# An antibody against a Borreliella coiled-coil protein

How could one antibody satisfy a site that was greasy in one place, acidic in another, and bordered by a loop with exposed backbone? That was the chemical problem posed by a coiled-coil domain-containing protein from Borreliella burgdorferi. All structures and binding effects here were computed rather than measured, and may be mistaken.

The target sequence was: MEIEKNQSEIEKNQSEIEKNQSEIEKNQSEIEKNQSEIVKKQSEIVKKQTKLKRKQLKIELEKKQLELKKIIEKQLHQLEIEFTRVCLLYEAVHYLNLKLNNYSQKKLLKFYNEILEKNNQNSCDLQTMKKYLDILEKTKTIVKLSFKNKPTYMIYYKINYPFKGFSSTLQDYYLLISDKLKQQLEQNDPTTI

The starting antibody Fv was: VH: QVQLQQSAAELARPGASVKMSCKASGYYFRFIPIHWVKQRPGQGLEWIGYINLGNGYTEYNQNFKDKTTLTADKSSSTAYMQLNSLTSEDSAVYYCARIFFQSRKSYWGQGTLVTVSA VL: DIVLTQSPASLAVSLGQRATISCRASESLSYDGLIRLNWFQQTPGQPPKLLIYGASNLASGVPARFSGSGSGTDFSLNIHPMEEDDTAMYFCQQLKNERITFGGGTKLEIK

Here is the predicted structure of the unmutated complex.
Amino acid sequence: MEIEKNQSEIEKNQSEIEKNQSEIEKNQSEIEKNQSEIVKKQSEIVKKQTKLKRKQLKIELEKKQLELKKIIEKQLHQLEIEFTRVCLLYEAVHYLNLKLNNYSQKKLLKFYNEILEKNNQNSCDLQTMKKYLDILEKTKTIVKLSFKNKPTYMIYYKINYPFKGFSSTLQDYYLLISDKLKQQLEQNDPTTI
Amino acid sequence: QVQLQQSAAELARPGASVKMSCKASGYYFRFIPIHWVKQRPGQGLEWIGYINLGNGYTEYNQNFKDKTTLTADKSSSTAYMQLNSLTSEDSAVYYCARIFFQSRKSYWGQGTLVTVSA
Amino acid sequence: DIVLTQSPASLAVSLGQRATISCRASESLSYDGLIRLNWFQQTPGQPPKLLIYGASNLASGVPARFSGSGSGTDFSLNIHPMEEDDTAMYFCQQLKNERITFGGGTKLEIK
């Protein structure tokens, strides 16, 4: 009687242990499943974040290229305006030289502004005209003549003879600048690589 | 983009005159001259002259000064070349071009074919 | 006017080999420290295309197998390696005195 009672309790305790082990294994399997789903979701989030970052970088690059294009186009337009105005100064020097052996800078400026007005151009100040004269001298389109016995405000510019309506050295000067600007547009195309 | 668009091919009789056009478009500096160049079939290139659209100045090759007249229309950015007293020697392709010395590019029209036949 | 003499008038070169075209000017083409000589390529039915400007500088979009050299009165255009698309006429051109002259041209073919 006592042996049979002890055997029955051992069997009951073994059944409870087996039930608890089965429950632990079930909980462990559920944890492993949940961990696997978390890793999968983390991988999906990383992929989405990588895709968004790549899209954002592409948009930012395109915006920078558009801004650079606008800057360069504005610079090219300003360069064309300056070239026109320097060419008109070259003509002003030529035509004034047909009438006078020397002149003041103020007289040249007055005559230049008359030519600018006839060509639908804004007026020019003395400092800007001096800059344009320096470009004409640098390109050897004109040569400033010095007179030992004349006041420094009296000037004369010799046209490199004959006057041909243009100067190839002046043309080359502006085209070199223009070509460098255009080359910057080509180097920054976002579709390359 | 700079482009030079030339007028269509011309068929003419000896003694006649023809006038062709060259229209500039794009980033155009109007004070840069347009040059004209002749090329007979299978032959080299001959410079005819230039015109400055900004001020109307012209320069000619001496061999062409009695044959050609260069004119311009500033408002349309168009240069014109007229050939006078046509002979068979004037049968050629005529190009307009913007030719530079220190530039990575030059710009040429597609050419205008002139055919002179009796 | 400045005379430009090209040689040879015709040249046949095997694929991958070197082609050399010479241009001689009747006077120096140096002006203000710059050399006023260009090289042009022309295929049949097309306008001339700029290859080399200022004797030695590559034009836009021109492959590095083209090169130019020379100074004073003697200039060369080199093509190495020769490719099928290089079959064309080649001209030197000067613009020293606002007046243009061209060399007589060189016809380049694959041997």

H: and L: mark the binder's heavy and light chains, numbered sequentially along each, and unprefixed residues belong to the target. A script chose the mutations, making each variant from the running best, initially the starting design.

## The light-chain loops

The complex carrying H:Tyr28 to Thr and L:Glu98 to Asp was predicted to be about as tight as the running best, which stayed in place. H:Tyr28, in CDR-H1, had only grazed Glu80, and threonine found no steady partner. In CDR-L3, the shorter acid kept the contact with Phe166 and the hydrogen bond to Ser168, and added a salt bridge to Lys164, without evident net benefit.

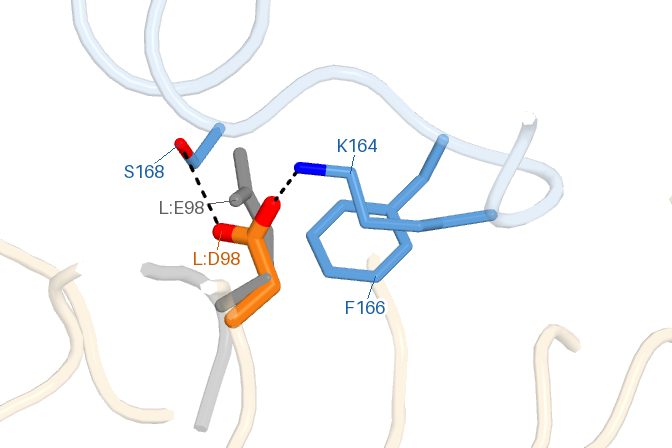
L:Glu98 to Asp beside Lys164, Phe166 and Ser168, with the old side chain gray, the new one orange and target residues blue. The close-ups each come from a single predicted structure, whose polar contacts are dashed; the description keeps to bonds found in a majority of the models.

The binder bearing L:Tyr31 to Phe and L:Arg36 to Tyr, both in CDR-L1, badly underperformed the running best in the prediction. L:Tyr31 had rested on Thr169, while L:Arg36 had hydrogen-bonded to Ser168 and paired with Asp172. The variant could not be placed reliably. Losing the positive charge was a plausible cause, although the missing hydroxyl could also have mattered.

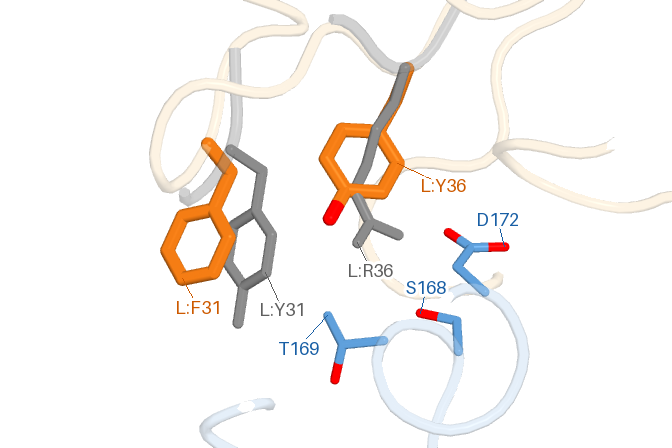
L:Tyr31 to Phe and L:Arg36 to Tyr, overlaid on the earlier pose near Ser168, Thr169 and Asp172.

## The heavy chain between helix and loop

Once H:Tyr28 to Leu and H:Phe100 to Met were introduced, the modelled interaction weakened sharply. Leucine reached Leu76, but methionine, in CDR-H3, kept Leu175 while losing the ring's contact with Gln171. CDR-H2 also lost hydrogen bonds to Glu91 and the backbone of Lys164 and Gly165, suggesting that the disturbance had spread.

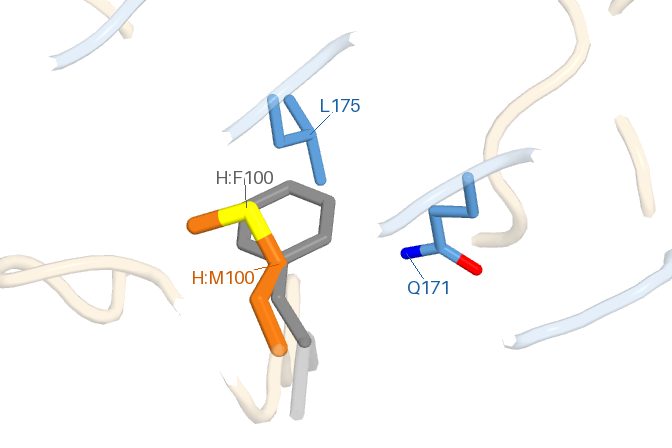
H:Phe100 to Met beside Gln171 and Leu175.

The complex with H:Asn52 to Asp was predicted to be far less tight than the running best. This CDR-H2 asparagine had hydrogen-bonded to the Gly165 backbone, and the variant yielded no trustworthy pose. Aspartate has nearly the same shape, but is charged and lacks a side-chain hydrogen-bond donor, which this backbone probably needed.

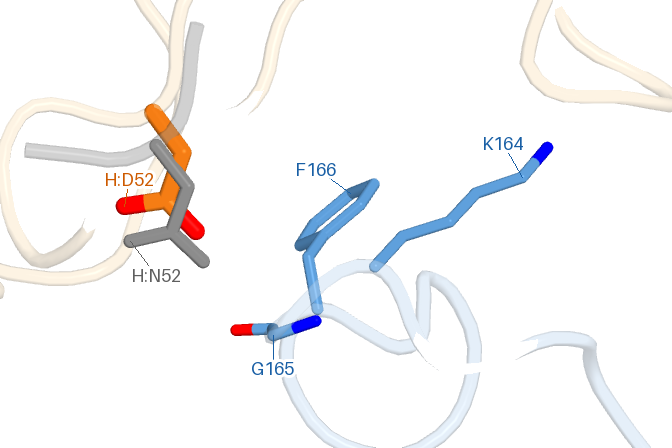
H:Asn52 to Asp near Lys164, Gly165 and Phe166.

The binder bearing H:Lys105 to Glu outperformed the running best in the calculation and replaced it. The CDR-H3 lysine had only brushed Glu186, and glutamate held no lasting contact, so the contacts left this gain unexplained.

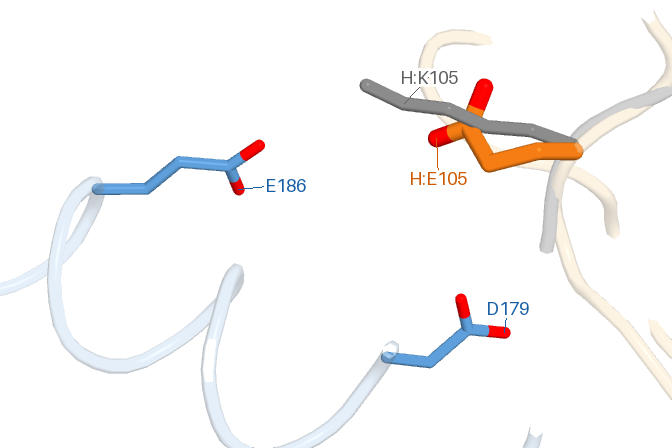
H:Lys105 to Glu near Asp179 and Glu186.

With H:Asn52 to Phe and H:Phe100 to Gly, the predicted interaction weakened. The new ring lay against Gly165 and Phe166 but could not replace the asparagine's hydrogen bond, and glycine gave up the packing on Leu175. The binder shifted, gaining contacts with Glu73, Glu80 and Gln171 while losing those of H:Phe31 with Leu88, H:Tyr50 with Lys164 and H:Asn55 with Glu91.

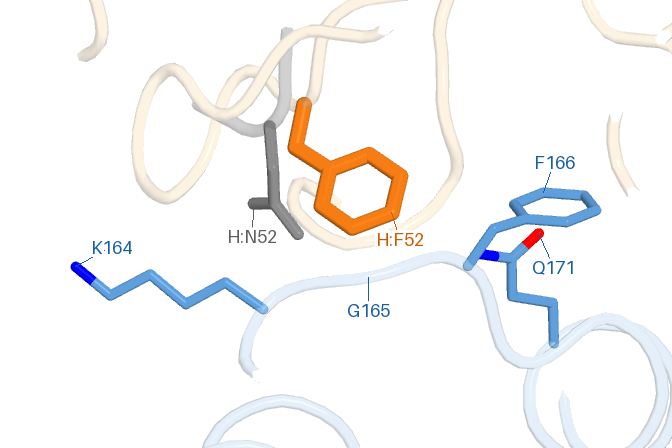
H:Asn52 to Phe among Lys164, Gly165, Phe166 and Gln171.

## The rim and the charged contacts

The complex carrying H:Arg30 to Thr and L:Leu95 to Ser was computed to be tighter than the running best, and both mutations were kept. The arginine had skimmed Glu80, Thr84 and Gln121, whereas threonine skimmed only Glu80. Serine dropped the leucine's faint contact with Ser168, and nearby L:Glu98 exchanged a hydrogen bond to the Ser168 backbone for a salt bridge to Lys164. Trimming underused side chains may have helped, but neither mutation was tested alone.

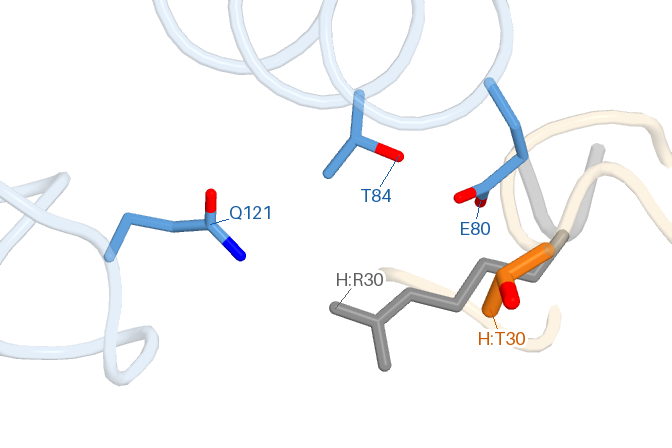
H:Arg30 to Thr near Glu80, Thr84 and Gln121.

The binder bearing H:Phe100 to Val, L:Asp32 to Glu and L:Leu34 to Lys was predicted to outperform the running best, and all three were carried forward. Valine preserved the packing on Leu175, and position L:34 remained out of contact. The longer acid at L:32 lost its salt bridge to Lys140 but still touched it, and now hydrogen-bonded to Tyr161. Elsewhere, H:Glu105 paired with Lys182, despite nearing the like-charged Asp179, and H:Lys74 bonded to Asn119, while L:Glu98 lost its salt bridge. No single mutation could take the credit.

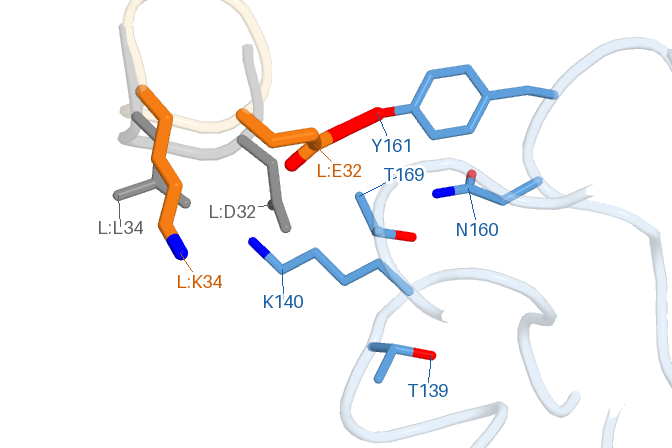
L:Asp32 to Glu and L:Leu34 to Lys, with Lys140, Tyr161 and Thr169.

Once H:Ser103 to Asp and L:Glu98 to Asp were introduced, the computed interaction weakened greatly. The CDR-H3 serine had touched Leu175 and hydrogen-bonded to Asp179, so its replacement set acid against acid, a likely source of repulsion. The H:Glu105 salt bridge to Lys182 vanished too, and L:Asp98 kept Phe166 but lost Lys164.

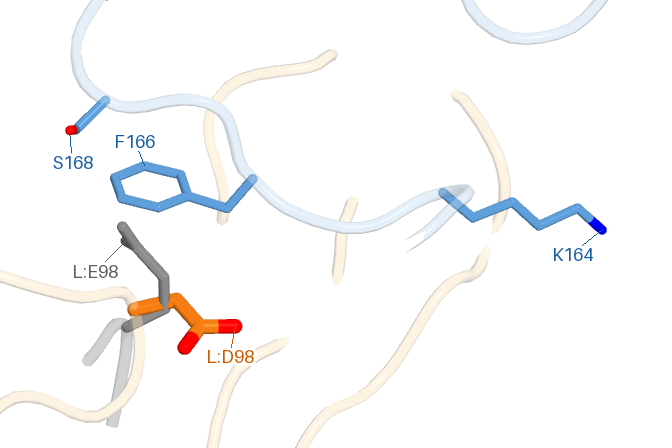
L:Glu98 to Asp beside Lys164, Phe166 and Ser168.

## Around the Tyr161 to Phe166 loop

The complex with H:Asn55 to Tyr was predicted to be much less tight than the running best. Asparagine had bridged Glu91 and the Gly165 backbone. Tyrosine still bonded to Glu91 and reached the Cys87 backbone, but it let go of Gly165, and H:Tyr50 and H:Asn52 lost their backbone bonds as well. The bulky ring probably pushed CDR-H2 out of register with the loop.

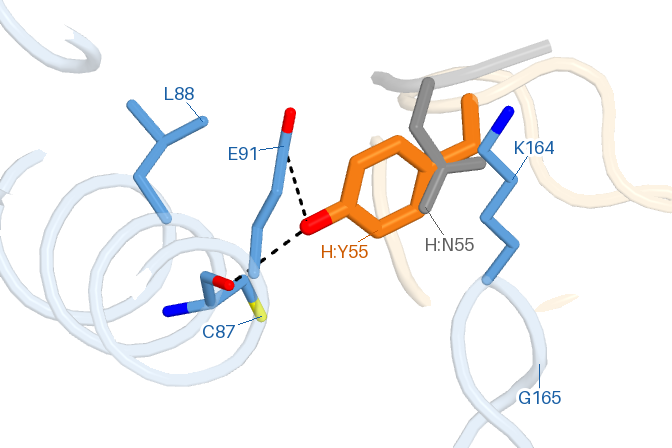
H:Asn55 to Tyr among Cys87, Glu91, Lys164 and Gly165.

The binder bearing H:Tyr28 to Glu and L:Tyr31 to Trp fell far below the running best in the prediction. Glutamate, like the tyrosine before it, hardly met Glu80. Tryptophan replaced packing on Tyr161 and Thr169 with a hydrogen bond to Tyr161. Although H:Asn55 found the Lys164 backbone, the original CDR-H2 backbone bonds were lost, and either mutation might have been responsible.

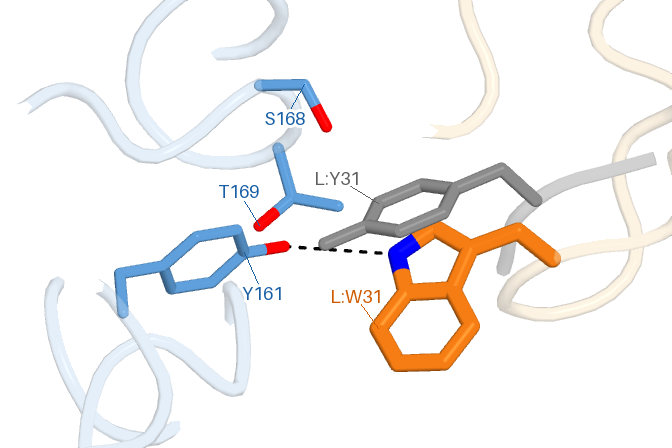
L:Tyr31 to Trp beside Tyr161, Ser168 and Thr169.

With H:Gly26 to Tyr and H:Tyr50 to Asp, the modelled interaction weakened. Position H:26 engaged nothing before or after. H:Tyr50 had bonded to the Lys164 backbone and leaned on Phe166, whereas aspartate, presumably too short, did neither. The light chain also lost packing on Tyr161 and Lys164.

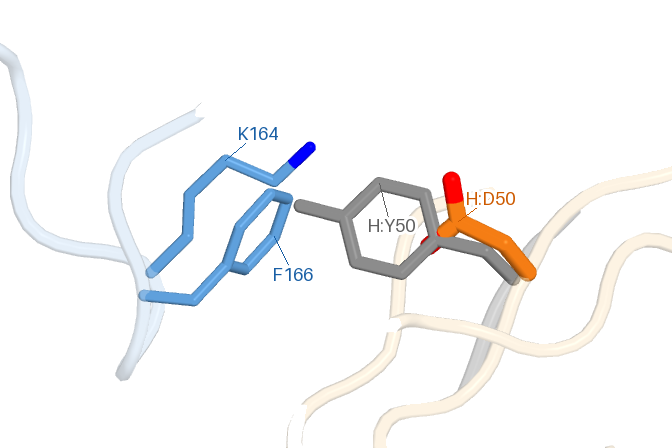
H:Tyr50 to Asp near Lys164 and Phe166.

The complex with H:Pro33 to Leu was computed to be far less tight than the running best. Leucine touched Phe166 as proline had, but H:Tyr50 lost its bond to Lys164, H:Tyr57 left Phe163 and L:Tyr31 left Tyr161. Proline's compact, rigid ring probably let its neighbours seat against the loop.

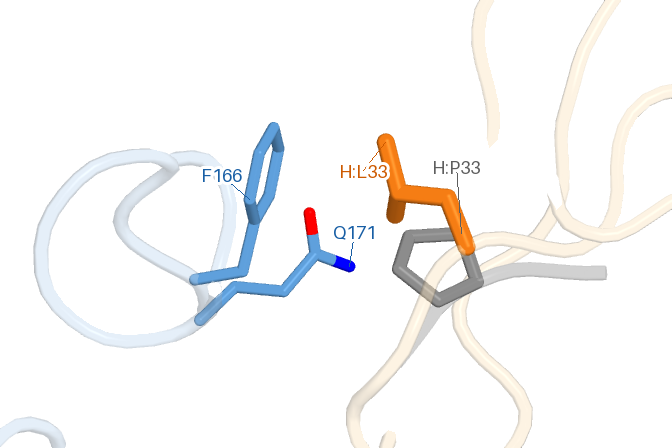
H:Pro33 to Leu beside Phe166 and Gln171.

The binder bearing L:Asn97 to Glu was predicted to perform like the running best, and was not kept. This CDR-L3 position went from no stable contact to a glancing one with Lys164, apparently too peripheral to matter.

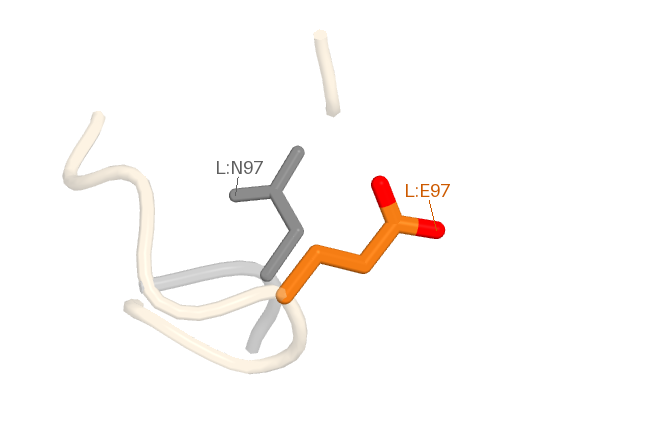
L:Asn97 to Glu, with no target residue close enough to be drawn.

When L:Glu98 to Asp was introduced alone, the predicted interaction persisted essentially unaltered, and glutamate stayed. Aspartate kept the packing on Lys164 and Phe166, adding a salt bridge to Lys164 and a hydrogen bond to Ser168. Extra polar contacts need not help, since they replace bonds to water. This result also pointed to H:Ser103 to Asp as the cause of that earlier pair's loss.

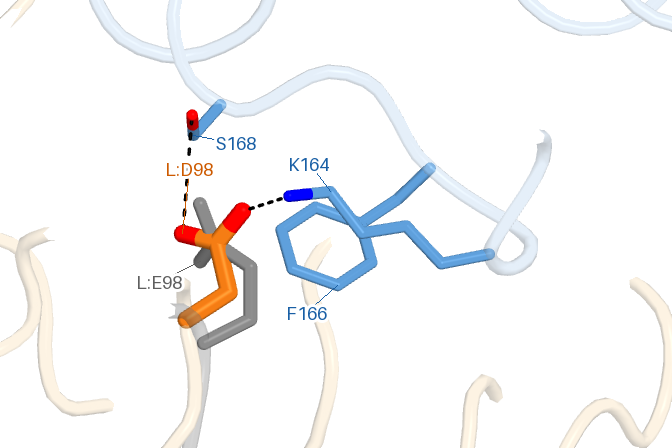
L:Glu98 to Asp with Lys164, Phe166 and Ser168.

## The helical face

The complex carrying H:Ile32 to Leu, L:Glu32 to Asp and L:Ser60 to Thr was predicted to be much less tight than the running best. Leucine retained Phe83, Gln171 and Leu175, but the shorter acid lost Lys140 and Tyr161, and threonine, in CDR-L2, lost the serine's hydrogen bond to Glu186. The bonds from H:Ser103 to Asp179 and L:Arg36 to Ser168 also disappeared. Conservative substitutions were costly together, although their shares remained unknown.

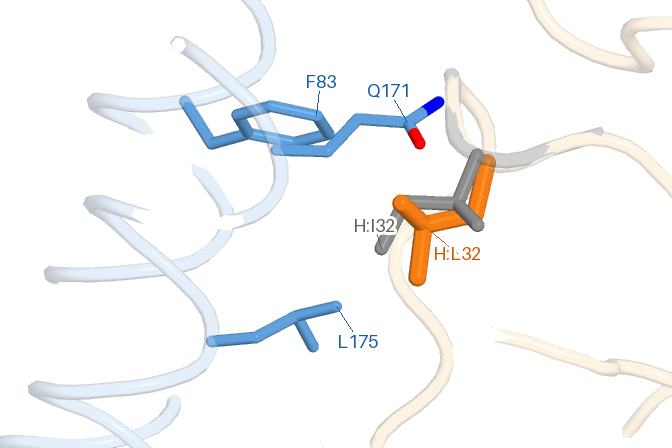
H:Ile32 to Leu against Phe83, Gln171 and Leu175.

The binder bearing H:Pro33 to Phe and H:Arg104 to Tyr greatly underperformed the running best in the calculation, and no dependable pose emerged. Proline had sat against Phe166, while arginine had touched Asp179 and Gln183 and formed a salt bridge with Glu186. Crowding at H:33 would fit the leucine result, but the lost charge may also have contributed.

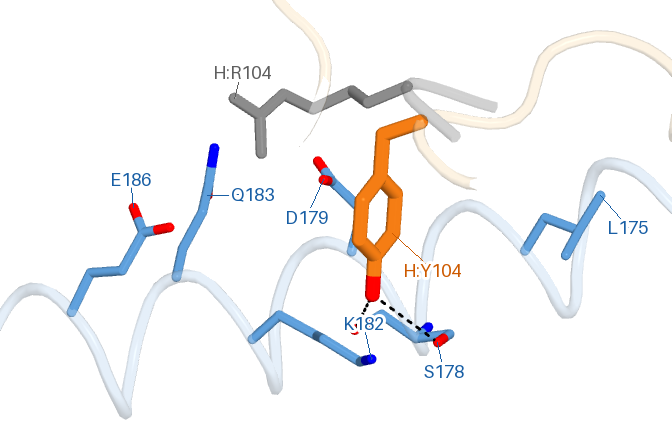
H:Arg104 to Tyr near Asp179, Lys182, Gln183 and Glu186.

## What the site asked of a binder

The best design overall combined H:Arg30 to Thr, H:Phe100 to Val, H:Lys105 to Glu, L:Asp32 to Glu, L:Leu34 to Lys and L:Leu95 to Ser. It was predicted to bind far better than the start, with a confidently modelled interface.

Its sequence was: VH: QVQLQQSAAELARPGASVKMSCKASGYYFTFIPIHWVKQRPGQGLEWIGYINLGNGYTEYNQNFKDKTTLTADKSSSTAYMQLNSLTSEDSAVYYCARIVFQSRESYWGQGTLVTVSA VL: DIVLTQSPASLAVSLGQRATISCRASESLSYEGKIRLNWFQQTPGQPPKLLIYGASNLASGVPARFSGSGSGTDFSLNIHPMEEDDTAMYFCQQSKNERITFGGGTKLEIK

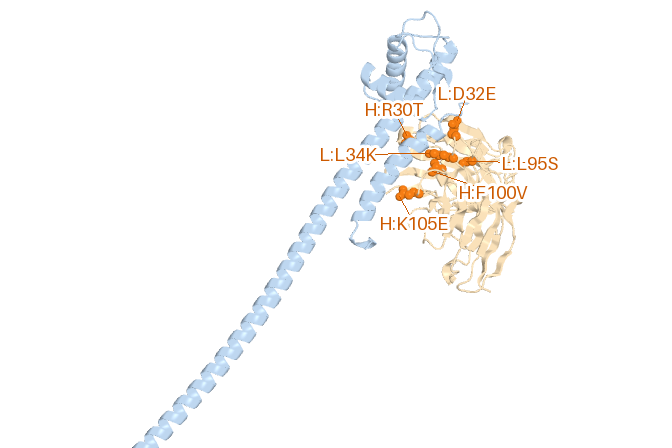
The final complex, with the target pale blue, the binder pale orange and side chains that differ from the start as orange spheres.

The favored models covered the helical patch around Phe83, Leu88 and Leu175 with hydrophobic side chains: H:Phe29, H:Phe31, H:Ile32 and H:Val100. At the Phe163 to Phe166 loop, the predictions favored compact H:Pro33, aromatic H:Tyr50 and H:Tyr57, and small neutral amides at H:52 and H:55 to bond with the backbone.

Around that core, they favored neutral H:Ser103 facing Asp179, positive H:Arg104 near Glu186 and an acid at H:105 near Lys182. The light chain supplied L:Tyr31 and L:Glu32 against Tyr161, L:Arg36 at Ser168, and either acid at L:98. The predictions argued against added bulk at H:33 or H:55, an acid at H:52 or H:103, and above all against new contacts bought at the expense of CDR-H2's hydrogen bonds to the target backbone.